# An antibody Fv against ribosomal protein uL10

The target is uL10, a protein of the large ribosomal subunit, from a bacterium of the Patescibacteria group. The sequence used may cover only one domain.

Target: MVSTQKKSQVESLNNLLKEKSNFVLIKIGKTTHQSLENLRRELKKADSSLKVIKNTLFEKALNRSSAEKAVFKDLIKKFFPLREPTAVITFSEDWGAGLKSFYEFVQKEKTLSFKLALLDNALYNSEEAEKIAKLPSREELIAKTIGSMKSPINKFVYAIKYNTNKVVYILKIKSNNPSKA

Starting Fv: VH: QVQLQESGPGLVKPSETLSLTCTVSGGSISSDNYDWGWIRQPPGKGLEWIGSIDYSGSTHYNPSLKSRVTISVDTSKNQFSLKMNSMTAADTAVYYCARILLRPLKAKGLLLILGFDYWGQGTLVTVSS VL: QSALTQPPSVSGAPGQRVAISCTGSSANIGGGNYVHWYQQLPRTAPKLLIYGYNQRPSGVPDRFSGSQSGTSASLVITGLQPEDEADYFCQSFDFSRALFVFGTGTKVTVL

Backbone model:
């Protein structure tokens, strides 16, 4: 028989998963309460929130929601059971600012790290999530490139692929010039 | 499990047009997460990308081949196709279709390209009189 | 025709370590472009072995690993086994030309 508190916690996590499409799970380890509160303040500036979770209750919430979101089945298969204390950081649809805020905070607070990310319905492990957090936006990248390149032919699609030391992405503009003369 | 299968003639006469079709099963061709490509390999040699297409019909071709190549998609049949004009003996190769894995990063305005994750078994096309 | 450069062949005894280099330019590796690796067993299609320079798809043994630095990438096979005898190709996307570029290929021979 599941306790009333555990049922309420699972329902709260289910509602969170229904409302928020983009999130990361993080290791909180031996992070102090004060450091977590500082992180919450920084995330709030980026329209993001942090919630400490129980790994087994979060797994139950994911499993219950997996009938509606198939990516949750893959998440459970690849990453659960989780070890060590976990928090979830949920983002607005513009998850870039929140992810960057967490990454910048981790540079000062070494007890925190990524466990995984679910961004735009795709799963990322800890190394991939960190690389994505470092990435400049397309707008920032294009501005740096255009400023350095003054030729019209330099408007080619950029191929940028991520790695541990450098960031590379491939820009594909689906709506430009389908007839391509 | 996604599977790709090439179909078409194995023998083409010089100056004629090669026509190949790739049938995708176990998954939909209509997806923002994938592009669809053609790659060839002359016997005993390396791999050459020919071109790619997304489900909306947007194409991208190898500049060295673009004057002779047309790639098309038929989402209703879950297929994409290659036509290559003016075939010569130098075009004798195994022709593969393959899926290109994409991952959008919408908040960054970026699209990651993560390689060719599924390949057809290949079809040998010989150009001979 | 621009290709990523690989040694034509490498060899090793069972249990040994072999490394395959893949060298390109600032436009196709040096900008941090991901390098992907494919294994091609005799008379078969290539199979994705490493993506994103160091990520293994499900079913690829951990004796295969990848790395990338500067204008070069490397595939390492440790604990070499007879079934690893195959051709290996690297691949990247050249962002200055907006095209996929494959390496010249390396035959791995198990002695």

The starting site combines a hydrophobic patch around target W95 and I132 with the lysine-rich stretch near the C terminus. Binder residues are marked HC (heavy chain) or LC (light chain) and numbered sequentially along each chain; unmarked residues belong to the target. Every structure and binding outcome here is a computed prediction, with no measurement behind it. Each design is built on and compared with the baseline, the best design so far.

## The HC CDR3 loop

HC L111->F is predicted to bind far worse. The leucine lies against K172, whose long hydrocarbon stem offers a nonpolar surface. With phenylalanine, the complex has no reliable placement, perhaps because the ring is too bulky.

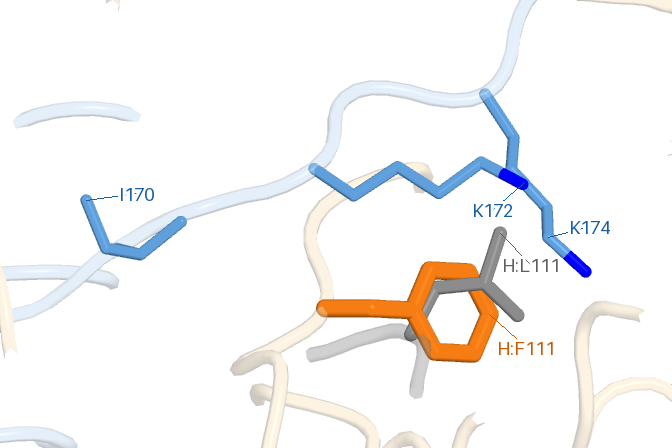
HC L111->F near I170, K172 and K174, with the old side chain gray, the new one orange and target residues blue. Each close-up shows one of several predicted models, with close polar atoms joined by dashes; the text goes by what most predictions agree on, which may be fewer bonds.

HC K106->P + HC K108->Y greatly reduces predicted binding, leaving the pose uncertain. HC K106 makes a backbone hydrogen bond to D120, while HC K108 rests on W95 and hydrogen-bonds to the backbones of L135 and R138. Proline restricts the backbone and tyrosine lacks lysine's flexible reach, so either could be responsible.

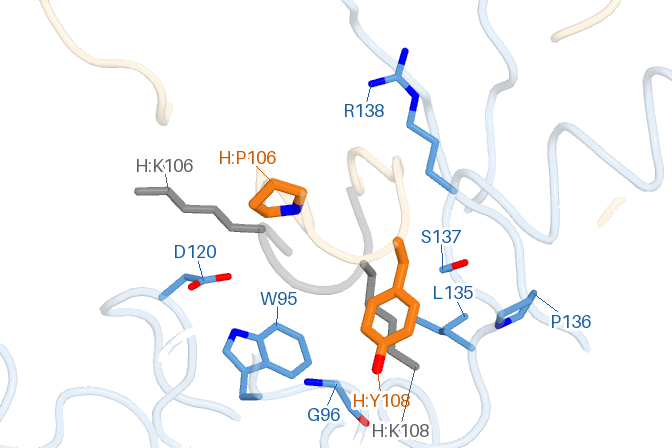
HC K106->P + HC K108->Y with W95, D120, L135 and R138.

With HC L111->G, predicted binding is much weaker. Glycine removes the side chain that touches K172, and no dependable pose emerges. Since phenylalanine also fares badly, the position seems to need something close to leucine's size and shape.

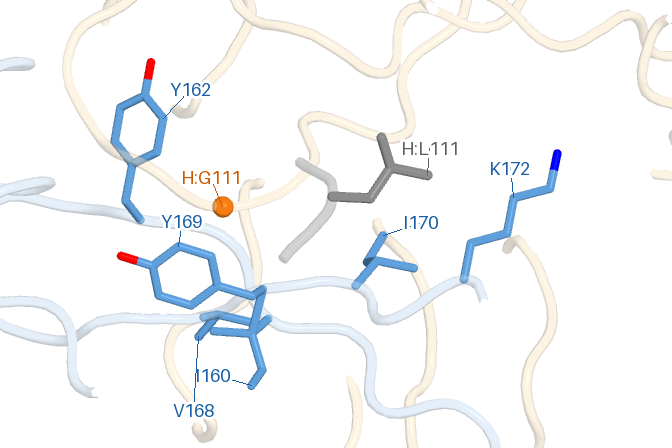
HC L111->G near Y169, I170 and K172.

## The LC loops and their HC neighbours

LC Y34->F + LC G52->V is predicted to impair binding severely. The CDR1 tyrosine only grazes K131 and V168, and the CDR2 glycine has no stable contact. These sparse contacts do not explain why the model can no longer place the Fv.

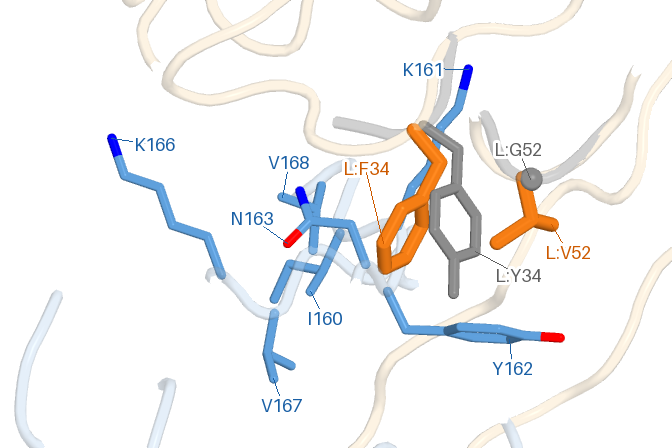
LC Y34->F + LC G52->V near K166, V167 and V168.

HC K108->L sharply weakens predicted binding and leaves the complex unresolved. Leucine could in principle cover W95 and keep the main-chain bond to R138, but its side chain cannot hydrogen-bond to the L135 backbone. This suggests that lysine's amino group matters.

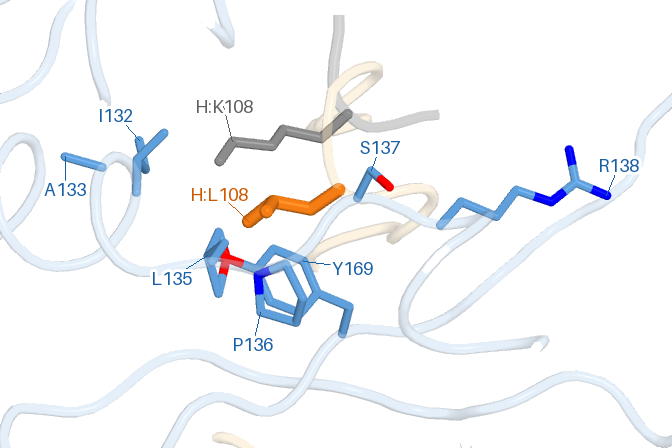
HC K108->L beside L135, P136, S137 and R138.

For HC L112->R + LC F95->Q, predicted binding is greatly reduced. The leucine sits against Y169, and the LC CDR3 phenylalanine against A159. Making both polar plausibly costs hydrophobic packing, although the uncertain pose cannot show which matters more.

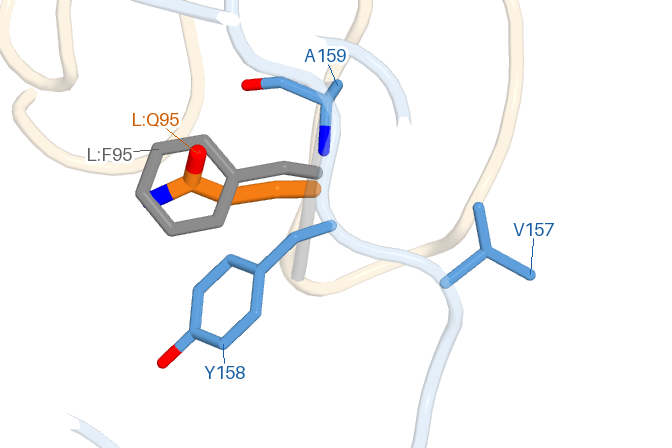
LC F95->Q near V157, Y158 and A159.

HC K108->V + LC Y53->L is predicted to bind much worse, with no settled orientation. The CDR2 tyrosine only brushes K131. Valine, like leucine, lacks the amino group of HC K108, which may be enough to explain the loss, but LC L53 could contribute.

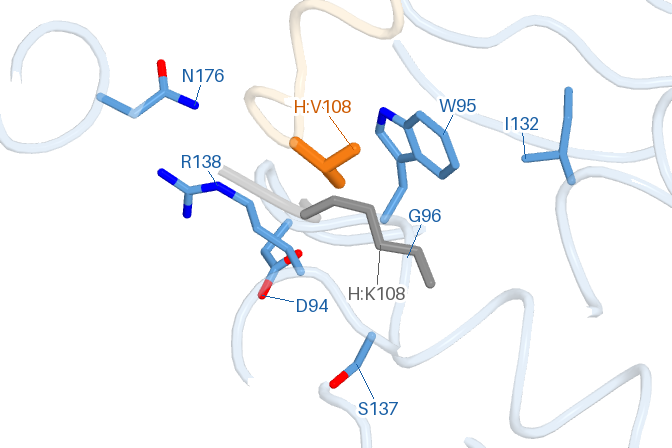
HC K108->V with W95, I132 and R138.

Predicted binding is also far weaker with HC D32->W + HC L111->F, and the pose is unreliable. HC D32, in CDR1, has no lasting target contact. Phenylalanine in place of the leucine on K172 is already damaging alone, and tryptophan does not rescue it.

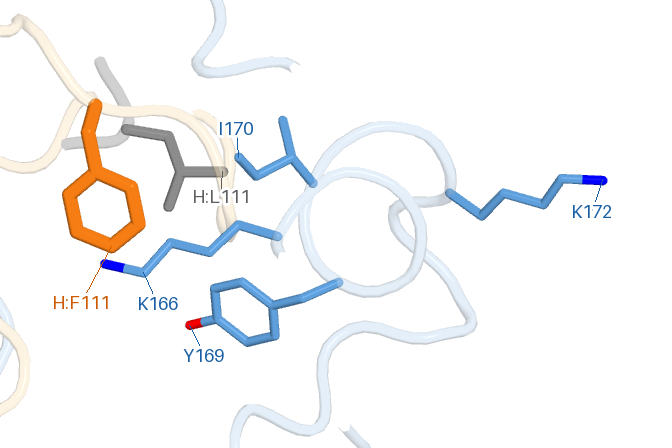
HC L111->F near K166, I170 and K172.

HC R103->M + LC F93->W strongly impairs predicted binding. The arginine lies on Y124 and the phenylalanine on I170, and the variant finds no convincing placement. Losing a charge beside an aromatic ring or crowding I170 might be the cause.

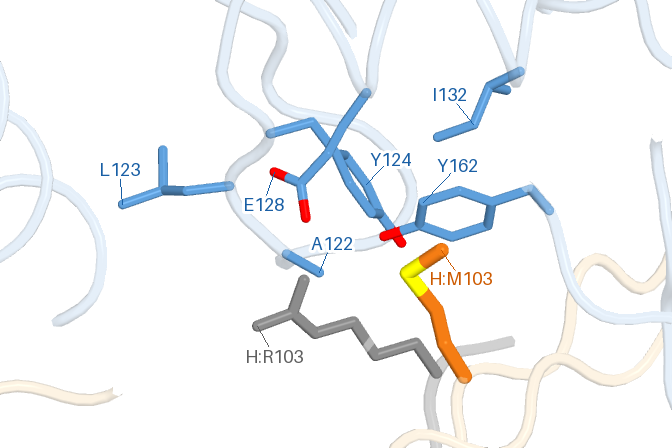
HC R103->M near A122, Y124 and E128.

HC P104->T + LC F95->S is predicted to bind far worse, again without a clear pose. The proline hardly reaches D120 and Y124 but may stiffen HC CDR3, while serine removes the ring that covers A159. Neither effect is isolated.

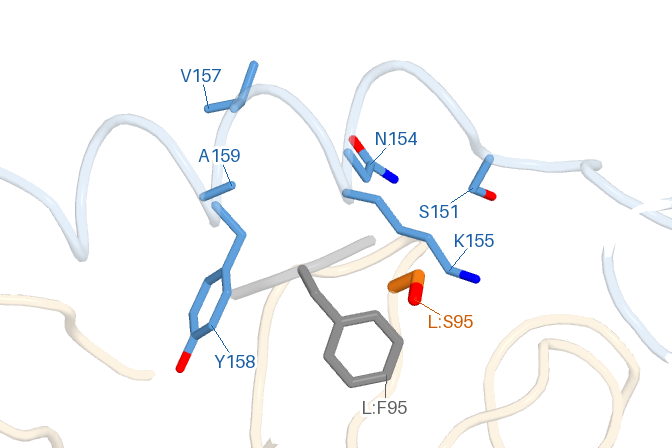
LC F95->S near K155, Y158 and A159.

## The CDR2 loops

HC H60->N is predicted to bind better. Neither histidine nor asparagine holds a consistent target contact in this comparison, so direct contacts do not explain the gain. The pose shifts, possibly an indirect effect of the smaller polar side chain. This design becomes the baseline.

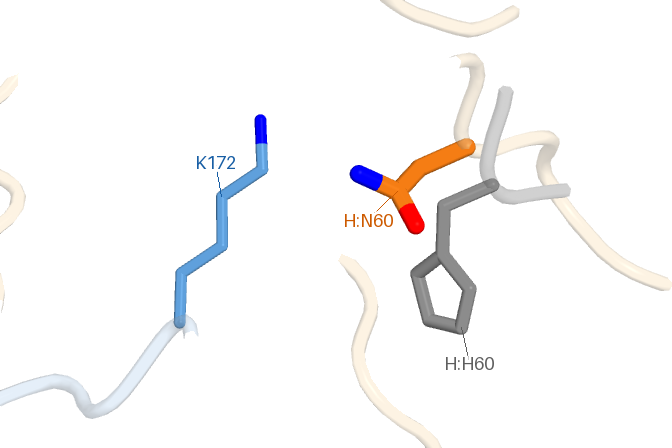
HC H60->N with target K172.

With LC S26->D + LC G52->L, predicted binding is greatly improved. The CDR1 serine only skims K161, and the aspartate has no stable contact. Leucine, however, packs against K131, where glycine offered no side chain.

The pose shifts again: LC Y34 now hydrogen-bonds to the K131 backbone and lies against L135, HC L112 gains I132, and HC I113 leaves I170. Leucine on the lysine's nonpolar stem is an attractive explanation, but the pair is not tested separately. Both substitutions join HC N60 in the baseline.

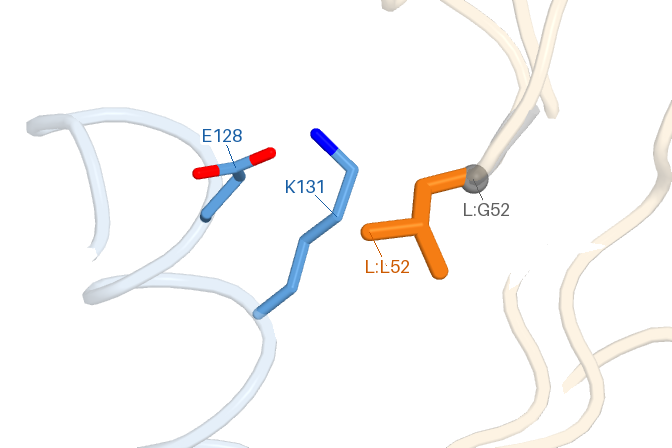
LC G52->L with E128 and K131.

## The hydrophobic patch and the K131 helix

HC Y61->A + HC L112->I is predicted to bind much worse, and the pose becomes doubtful. The CDR2 tyrosine is at the edge of Y158, while the leucine packs on I132. Isoleucine's earlier branch may fit poorly, or alanine may leave CDR2 less supported.

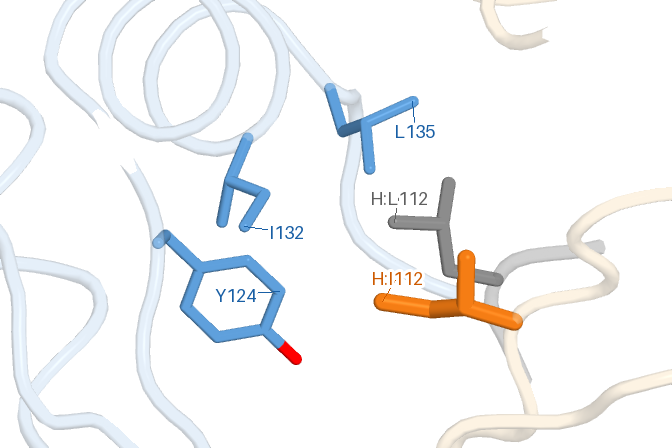
HC L112->I near Y124, I132 and L135.

HC D32->S + HC L105->M causes a large drop in predicted binding, with no trustworthy pose. The aspartate makes no regular contact, whereas the leucine touches both W95 and I132. Methionine is also nonpolar, so leucine's branched shape may matter, though an indirect effect of serine remains possible.

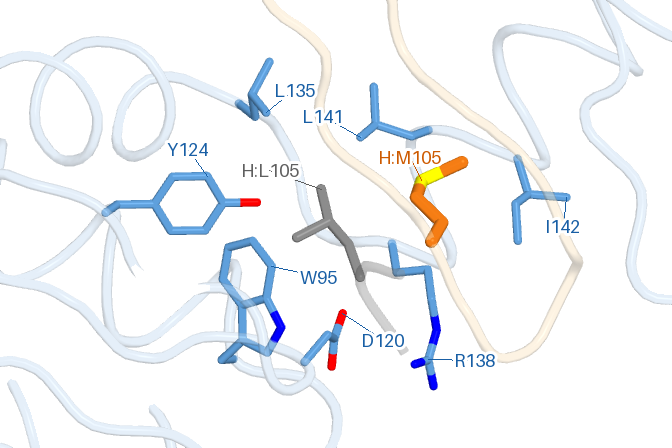
HC L105->M near W95, L135 and R138.

LC N54->L makes predicted binding far weaker. The CDR2 asparagine hydrogen-bonds to K131, which leucine cannot do; it merely grazes E127 and K131. As the pose shifts, HC K108 gains S137 and HC L110 gains L171, but HC L112 loses I132 and LC Y34 loses its hold on K131 and L135. The asparagine's bond appears to help position the surrounding loops.

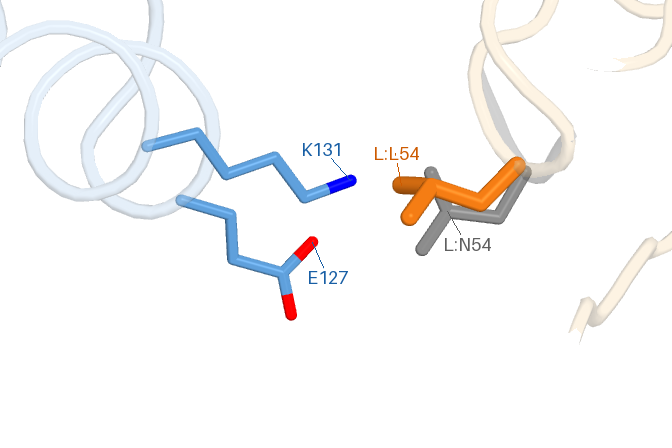
LC N54->L with E127 and K131.

HC Y55->H + HC L105->D is predicted to impair binding heavily, leaving no well-defined complex. The CDR2 tyrosine has no persistent contact. Aspartate would put a charge against nonpolar W95 and I132, the likelier problem, although the pairing prevents a firm assignment.

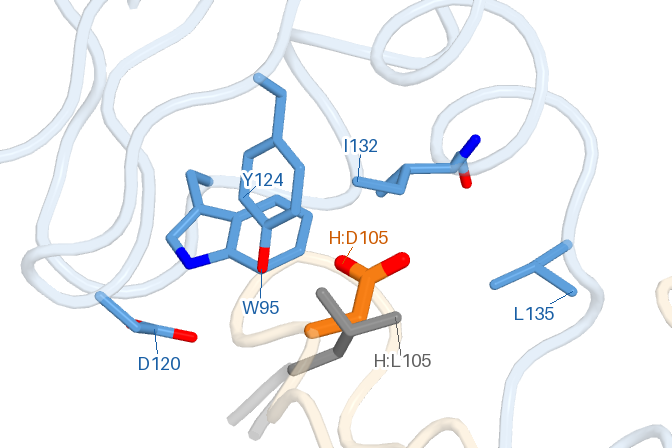
HC L105->D near W95, I132 and L135.

For LC Y51->I + LC L52->R, predicted binding is much reduced and the placement is uncertain. The framework tyrosine hydrogen-bonds to E128, and the leucine rests on K131. Isoleucine removes the hydroxyl, while arginine brings a positive charge next to a lysine; either could disturb the fit.

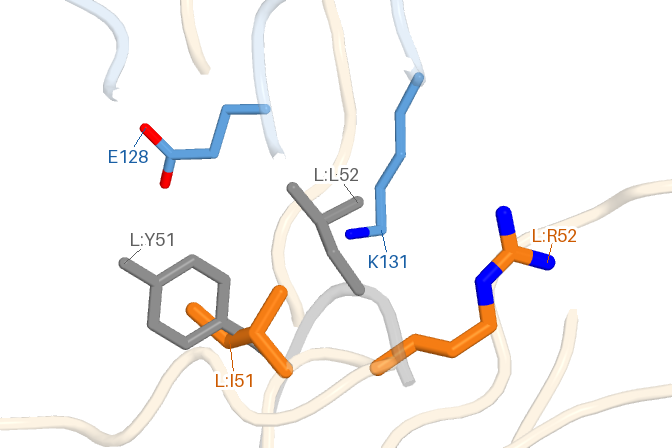
LC Y51->I + LC L52->R with E128 and K131.

## The complete interface

The best design carries HC H60->N + LC S26->D + LC G52->L. It is predicted to bind far better than the starting Fv, with a confidently modelled interface.

Final Fv: VH: QVQLQESGPGLVKPSETLSLTCTVSGGSISSDNYDWGWIRQPPGKGLEWIGSIDYSGSTNYNPSLKSRVTISVDTSKNQFSLKMNSMTAADTAVYYCARILLRPLKAKGLLLILGFDYWGQGTLVTVSS VL: QSALTQPPSVSGAPGQRVAISCTGSDANIGGGNYVHWYQQLPRTAPKLLIYLYNQRPSGVPDRFSGSQSGTSASLVITGLQPEDEADYFCQSFDFSRALFVFGTGTKVTVL

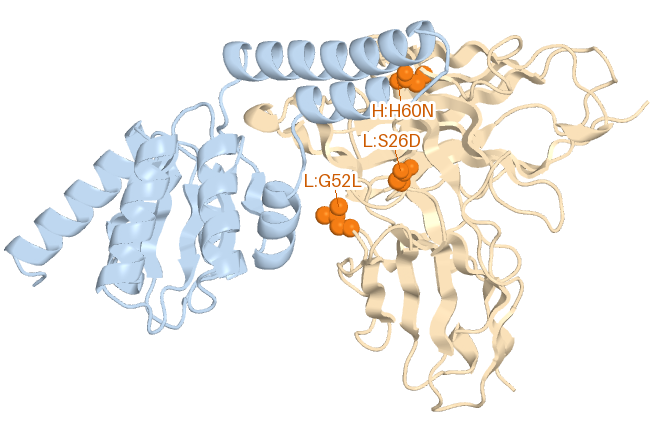
The whole final complex, with the target pale blue, the binder pale orange and side chains that differ from the start as orange spheres.

HC CDR3 still covers W95 and I132, but other contacts have moved. HC D35 and HC D54 now form salt bridges with K166, replacing those with K172 and K174, and HC L111 also lies on K166. In this model HC N60 hydrogen-bonds to Y158 and packs on Y162, while LC F95 contacts L141 and T145.

## What the target wants

The predictions favor leucines at HC 105 and HC 112 against the W95 and I132 patch, and a lysine at HC 108 that lies on W95 while bonding to the L135 backbone. Around K166, they favor acidic partners at HC 35 and HC 54 and leucine at HC 111, with a small polar residue at HC 60 near Y158.

The helix carrying E128 and K131 appears to need mixed chemistry: nonpolar packing from LC L52 alongside hydrogen bonds from LC Y34, LC Y51 and LC N54.

The clearest things to avoid, each shown by a single substitution, are leucine at HC 108 or LC 54 and glycine or phenylalanine at HC 111. Paired substitutions argue more tentatively against charges on the hydrophobic patch, a positive residue facing K131, and loss of the aromatic ring at LC 95.